Side-chain substitutions in a minibinder against a proteophosphoglycan

The target is a proteophosphoglycan from Alphaproteobacteria, or possibly one domain of it: MEIRKDGSWWHEGTKFSRQKLVDLFSTILRKDLDGSTYLVTPYEKVIVHVEDAPFIGVRVDKALQGEEPVLVVTTNLGESVEISKEHPLRVEVDEETGEPSPYVLIRGRLEAKLTRPAFYELVELAETRDEALYVRSHGADFLIGSLEE

The starting binder has 78 residues: HSRSLIEKLEFIYFMLYAIRYDLSPEIDRAHERLADVLDDPDIEEDFRAMGEEAHRRFLELRARFRPLSAAHRRRAAQ

Folding the sequences together gives this model.
Amino acid sequence: MEIRKDGSWWHEGTKFSRQKLVDLFSTILRKDLDGSTYLVTPYEKVIVHVEDAPFIGVRVDKALQGEEPVLVVTTNLGESVEISKEHPLRVEVDEETGEPSPYVLIRGRLEAKLTRPAFYELVELAETRDEALYVRSHGADFLIGSLEE
Amino acid sequence: HSRSLIEKLEFIYFMLYAIRYDLSPEIDRAHERLADVLDDPDIEEDFRAMGEEAHRRFLELRARFRPLSAAHRRRAAQ
Repeated sequence: MEIRKDGSWWHEGTKFSRQKLVDLFSTILRKDLDGSTYLVTPYEKVIVHVEDAPFIGVRVDKALQGEEPVLVVTTNLGESVEISKEHPLRVEVDEETGEPSPYVLIRGRLEAKLTRPAFYELVELAETRDEALYVRSHGADFLIGSLEE
Repeated sequence: HSRSLIEKLEFIYFMLYAIRYDLSPEIDRAHERLADVLDDPDIEEDFRAMGEEAHRRFLELRARFRPLSAAHRRRAAQ
């Protein structure tokens, strides 16, 4: 089993054509402390090779909870989480290219990688502080980039 | 043969039955996803093409799931 960078699921070189099966099987997906990802049943763990992240964050929406902003990420499998201390945003930057890779924790240790358009939405919502970009959600600030190279 | 598709569906049904009083959005979504699979005629045909036993187990699972799904919807509506 393989989950590719575009969020597609593959078994022995064949793409799963039934999206409803992909959506359903994602419910038994688990990531262990060692970073390995599995489909888990009472009988066995089936290893899943994940190229980047198991979920894709396709949309970011801003809401207000009282006066505090809340940023909501929606995945390609229809899950939504609020960016928070419980579902933190982290951005990895490639040391050679400077390419940002933004991730949001969805559940357990399973993350969604934001698409470029979704990340651009975050950048538009960001505020500058100490020459760095931050977004605020659920009363916490999350670093998304530095204005210094 | 350790990873048949029908065994995965049966496990998800068993999990939902074991935690049938959980009304969280995650469990509600899992119920909807299982219903979508079990009620899809193209997916039923996939299991029928795998053989008579796979098809029989699929139909039996759908029959078992219907009362579980109905009970879940009633509890969620309260």

The site centers on a helical stretch of the target, where L21, L24, F25 and I28 form a nonpolar patch. Target R18 and K20 add positive charge, and T41 through V46 supply a neighboring surface of strand and loop. The binder meets the site with three helices and the loop that carries its D40.

All structures here are computed models of the binder with its target, and all outcomes are predictions, not measurements. Each variant is made from and compared with the reference, the best design so far, beginning with the starting binder.

1. L34V shortens a leucine in binder helix 2 that rests against target L24. Predicted affinity is much lower. The variant has no reliably modeled placement on the target, so its contacts cannot be read. Valine may fall short of L24, and it is also less suited to a helix.

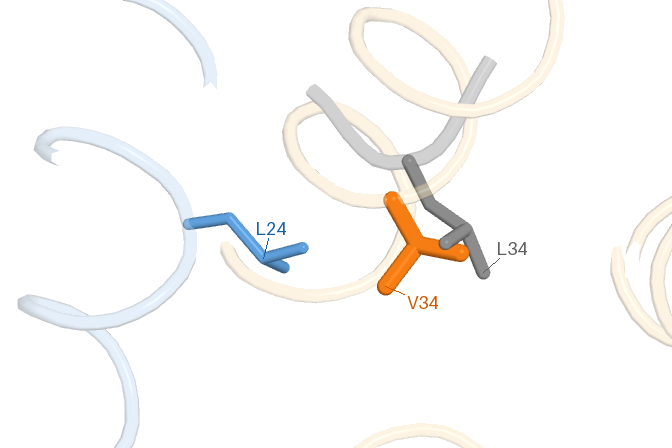
Binder substitution L34V beside target L24, with the old side chain in gray, the new one in orange and the target in blue. The close-ups each come from a single predicted structure, whose polar contacts are dashed; only those that persist from model to model count as bonds in the text.

2. F11M replaces an aromatic ring in binder helix 1 that touches target I28, T41 and P42. The substitution is predicted to boost binding greatly, and this variant becomes the reference. The binder shifts, setting M11 against target T41, E44 and V46. Binder R3, L5 and K8 gain contacts with target H11, F16 and M1, respectively, while binder R29 loses a salt bridge and R33 loses hydrogen bonds. Removing the rigid ring probably lets helix 1 settle into a better position.

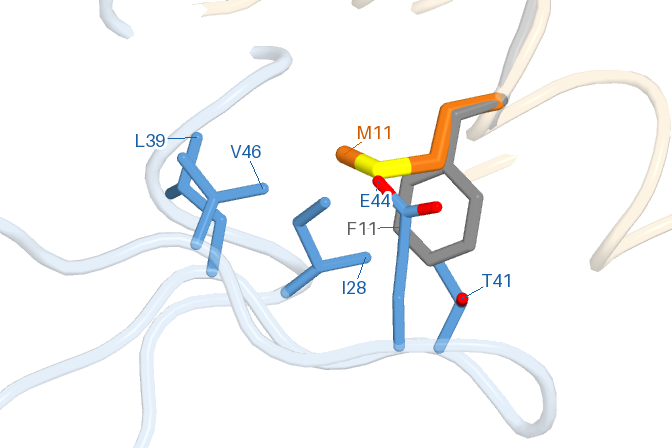
F11M with target I28, L39, T41, E44 and V46, the old binder overlaid on the new pose.

3. I12L moves the branch point of a side chain in binder helix 1 that sits among target L24, F25 and I28. This is expected to hurt badly. Leucine keeps L24 and I28 but misses F25, and binder A18 leaves target Y43, although binder R29 regains its salt bridge to target E79. Since the two isomers are equal in size, shape is the likely cause.

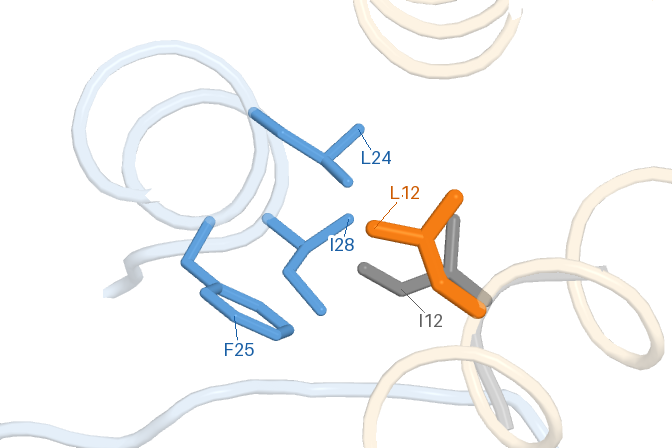
I12L among target L24, F25 and I28.

4. M15R puts a charge in binder helix 1 where methionine lies against target I28, T41 and P42. Predicted affinity is lower. Arginine retains these partners but comes close to target R30, and repulsion between the positive charges plausibly accounts for the loss.

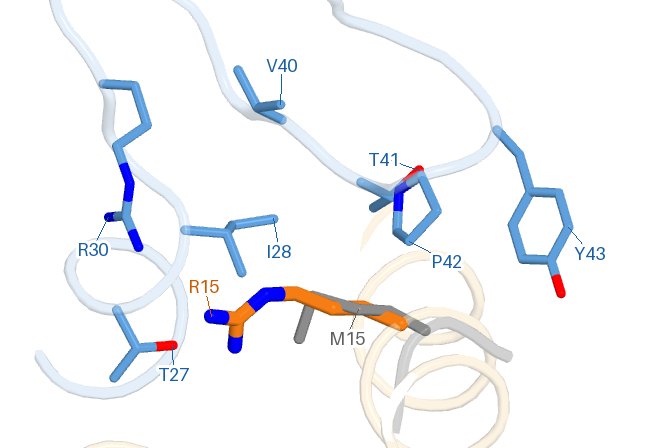
M15R with target T27, I28, R30 and V40 through Y43.

5. L9Y exchanges a leucine in binder helix 1, in contact with target F25, for a larger aromatic residue. Binding is predicted to diminish sharply, and no dependable arrangement of the complex emerges. The space beside F25 may be too tight for the ring or too nonpolar for its hydroxyl.

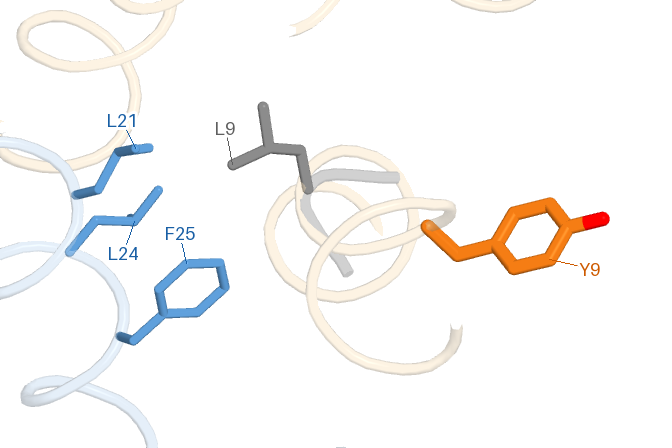
L9Y near target L21, L24 and F25, the variant overlaid on the reference pose.

6. L5Y makes the same exchange one turn earlier, where binder L5 touches target F16 and F25. Predicted affinity is far lower. Tyrosine finds no stable partner, the binder moves, and its R3 and K8 lose their hydrogen bonds to target H11. The added bulk seems to dislodge this end of helix 1.

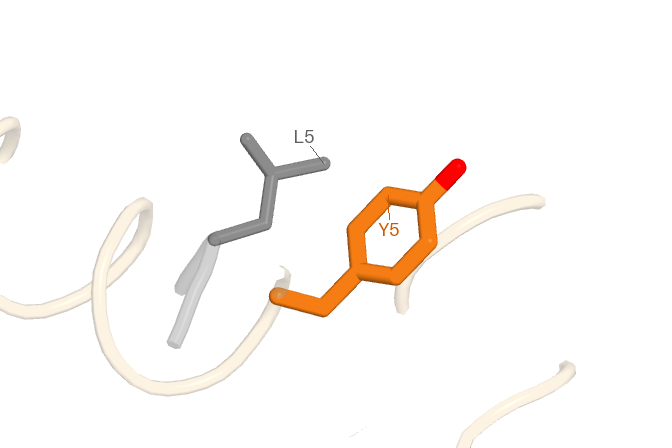
L5Y, with the old binder overlaid on the new pose.

7. M15T places a short, polar side chain where binder M15 spans target I28, T41 and P42. The substitution is expected to hurt. Threonine reaches only P42, and binder L9 parts from target F25. Methionine's length is probably needed to cover this surface.

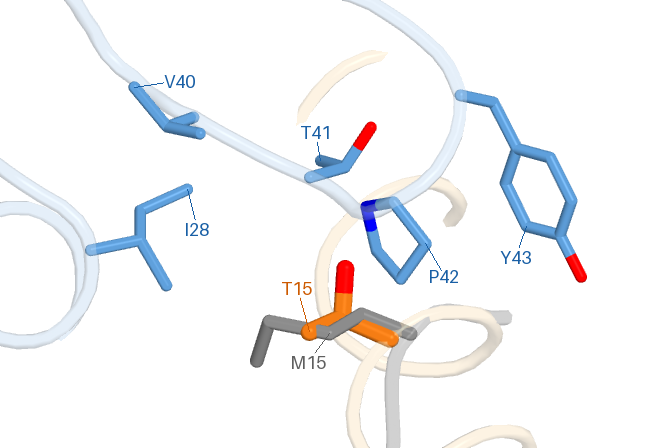
M15T with target I28 and V40 through Y43.

8. D40N neutralizes the binder loop aspartate that lies against target K20 and forms a salt bridge with it. The result is much lower predicted affinity. Asparagine only grazes K20, and binder I43 loses contact with that lysine too. Because the side chain hardly changes in size, the missing charge is the likely reason.

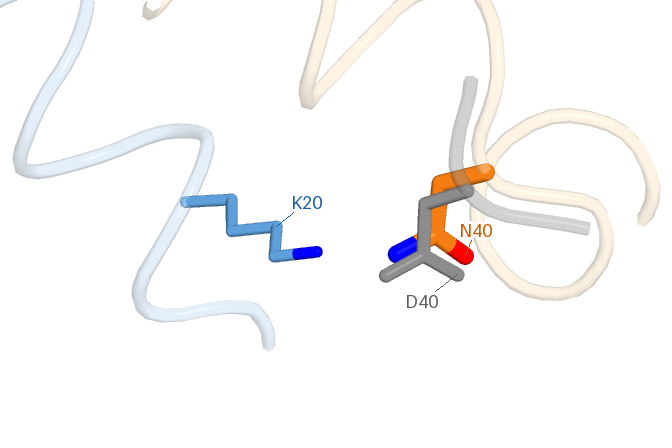
D40N beside target K20.

9. V37R introduces a long, charged residue in binder helix 2, where valine nestles among target K20, L21 and L24. It is predicted to diminish binding severely. The model settles on no trustworthy pose, but arginine would plausibly crowd the two leucines and repel K20.

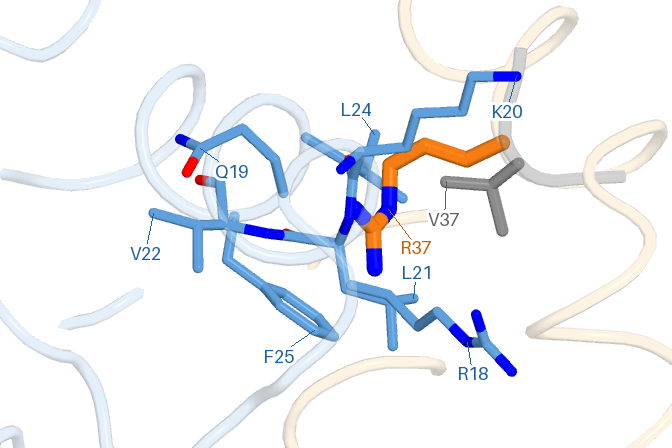
V37R with target R18 through V22, L24 and F25, the variant overlaid on the reference pose.

10. D46G removes the side chain in binder helix 3 that forms a salt bridge with target R18. This is expected to hurt greatly. Glycine makes no lasting target contact, although binder D42 now touches R18. The lost charge pair probably matters, and glycine may also loosen the helix.

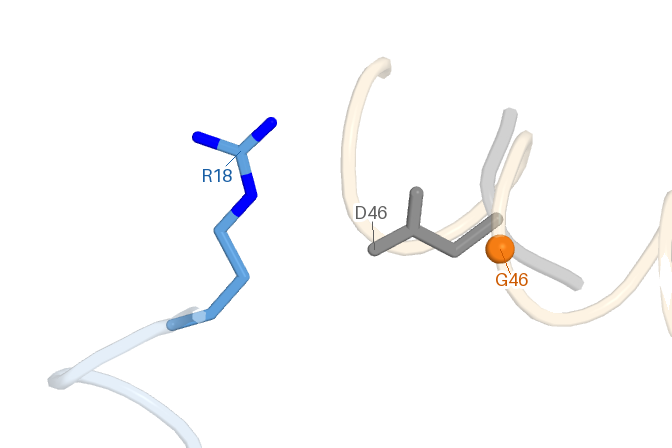
D46G beside target R18.

11. A18L enlarges an alanine in binder helix 1 that touches target Y43. The variant has lower predicted affinity. Leucine reaches target P42 as well as Y43, but binder M11 loses target V46 and binder M15 loses target T41. The larger residue may prop the helix away from the target's strands.

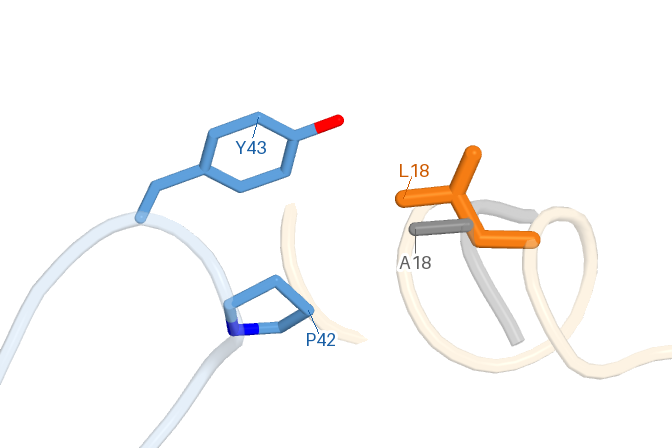
A18L next to target P42 and Y43.

12. M11S puts a small, polar residue where binder M11 meets target T41, E44 and V46. Predicted affinity is about the same, and the reference keeps methionine. Serine touches target T41 and Y43, and binder K8 gains a salt bridge to target E44, while several contacts near the binder's N-terminus disappear. This suggests that F11M owes more to removing phenylalanine than to methionine's own contacts.

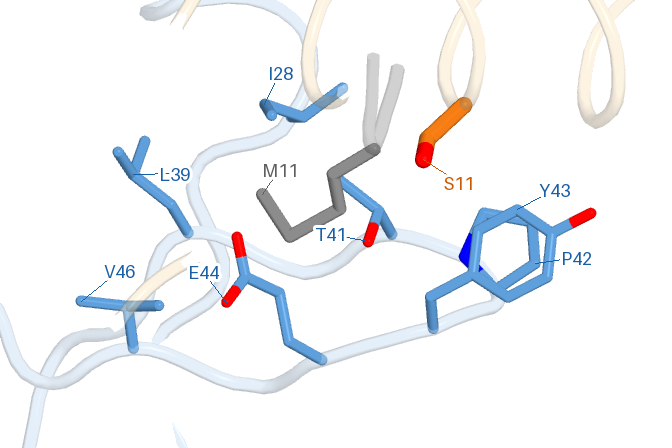
M11S with target I28, L39, T41 through E44 and V46.

13. A30D adds a carboxylate in binder helix 2, where alanine just brushes target L24 and T27. Binding is predicted to diminish greatly. Aspartate rests on T27, and binder I19 and I43 gain contacts, but binder L9, M15 and A18 lose target F25, T41 and Y43, respectively. A partly buried charge may be costly here and may disturb the seating of helix 1.

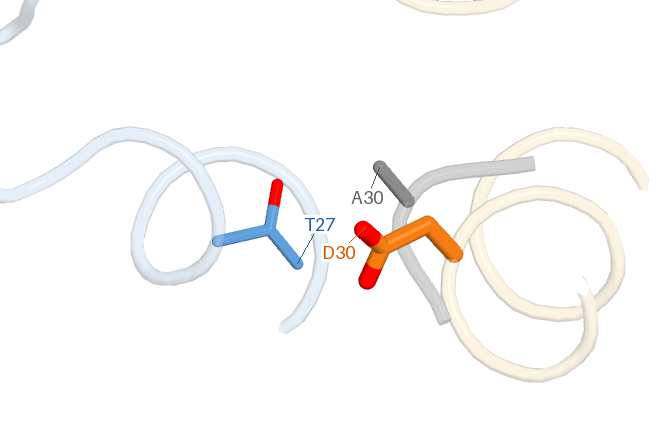
A30D beside target T27.

14. A18M gives the binder a long, flexible side chain in place of the alanine against target Y43. It is expected to hurt. Methionine adds target P42 with no other change in contacts, so these do not explain the result. Taken with A18L, it suggests limited room.

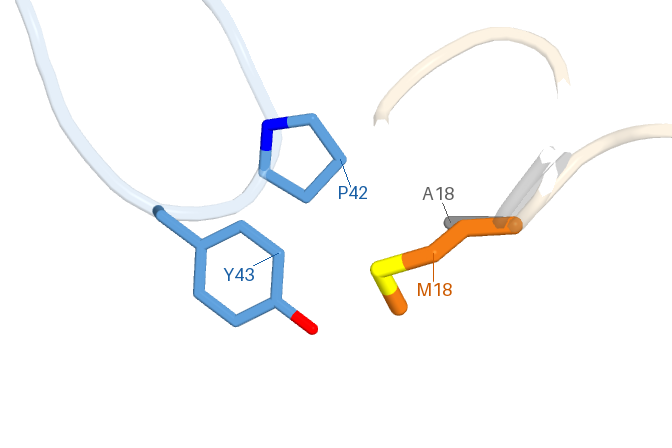
A18M next to target P42 and Y43.

15. A30T brings a hydroxyl and a methyl group to binder A30, which makes only glancing contact with target L24 and T27. Predicted affinity is higher, and this variant, which also carries F11M, becomes the reference. Threonine forms a hydrogen bond with target T27 while other contacts hold. It probably helps by supplying a polar partner without aspartate's charge.

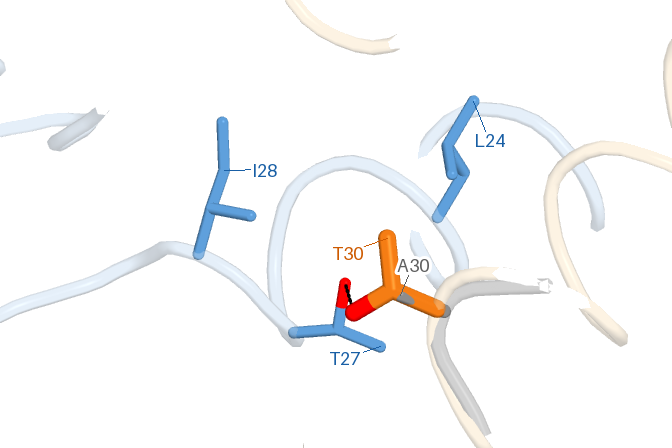
A30T with target L24, T27 and I28.

16. D40P replaces the binder loop aspartate paired with target K20 by a rigid, uncharged residue. Predicted affinity is far lower. Proline scarcely reaches K20, and binder R3 no longer lies against target E44. As with asparagine, the missing salt bridge is the likely cause, and proline may also strain the loop.

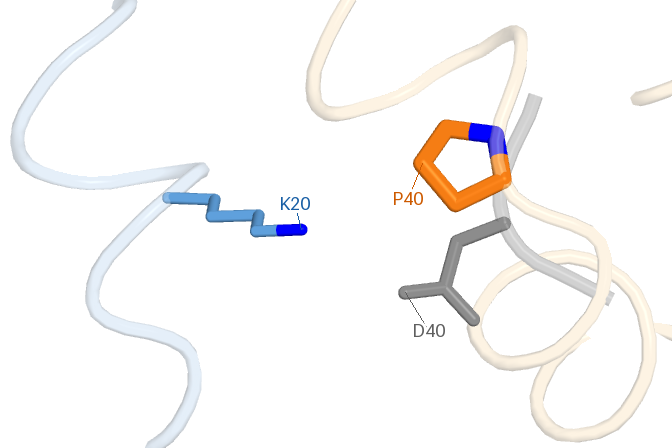
D40P beside target K20, the old binder overlaid on the new pose.

17. I12V trims one carbon from the binder isoleucine that contacts target L24, F25 and I28. Predicted binding is essentially unchanged, and the reference keeps isoleucine. Valine retains only F25, while binder M11 picks up target L39. Unlike leucine, both valine and isoleucine branch at the β-carbon and touch F25, so that shape or that contact seems more important than overall coverage.

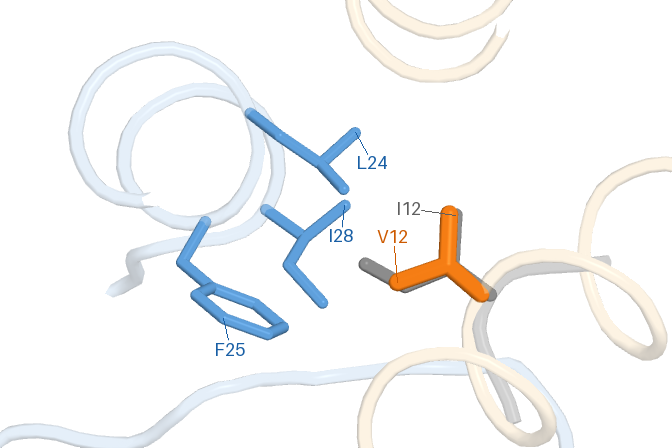
I12V among target L24, F25 and I28.

The best design carries F11M and A30T, with a confidently modeled interface and much higher predicted affinity than the starting binder: HSRSLIEKLEMIYFMLYAIRYDLSPEIDRTHERLADVLDDPDIEEDFRAMGEEAHRRFLELRARFRPLSAAHRRRAAQ

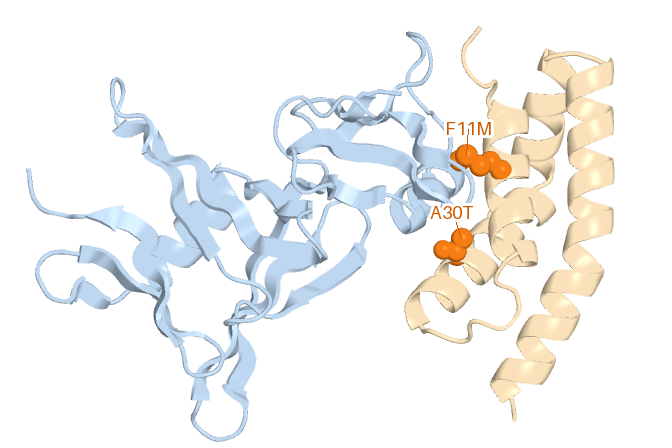
The whole final complex, with the target in pale blue, the binder in pale orange and binder M11 and T30 as orange spheres.

Against this target, the predictions favor a close-fitting aliphatic core. Binder L5, L9 and a β-branched residue at position 12 gather around target F25, while binder L34 and V37 cover target L24. Tyrosine at 5 or 9, leucine at 12, valine at 34 and arginine at 37 are all expected to hurt greatly. Beside this core, the models favor acidic residues at binder positions 40 and 46, paired with target K20 and R18. Not every salt bridge counts equally: the one between binder R29 and target E79 appears in several poorer variants and is absent from the best design.

Facing target T41 through V46, the predictions prefer methionine or serine to phenylalanine at binder position 11, long and uncharged methionine to arginine or threonine at 15, and small alanine to leucine or methionine at 18. At binder position 30, they favor a small, neutral hydrogen-bond partner for target T27, namely threonine, and weigh strongly against the charge of aspartate.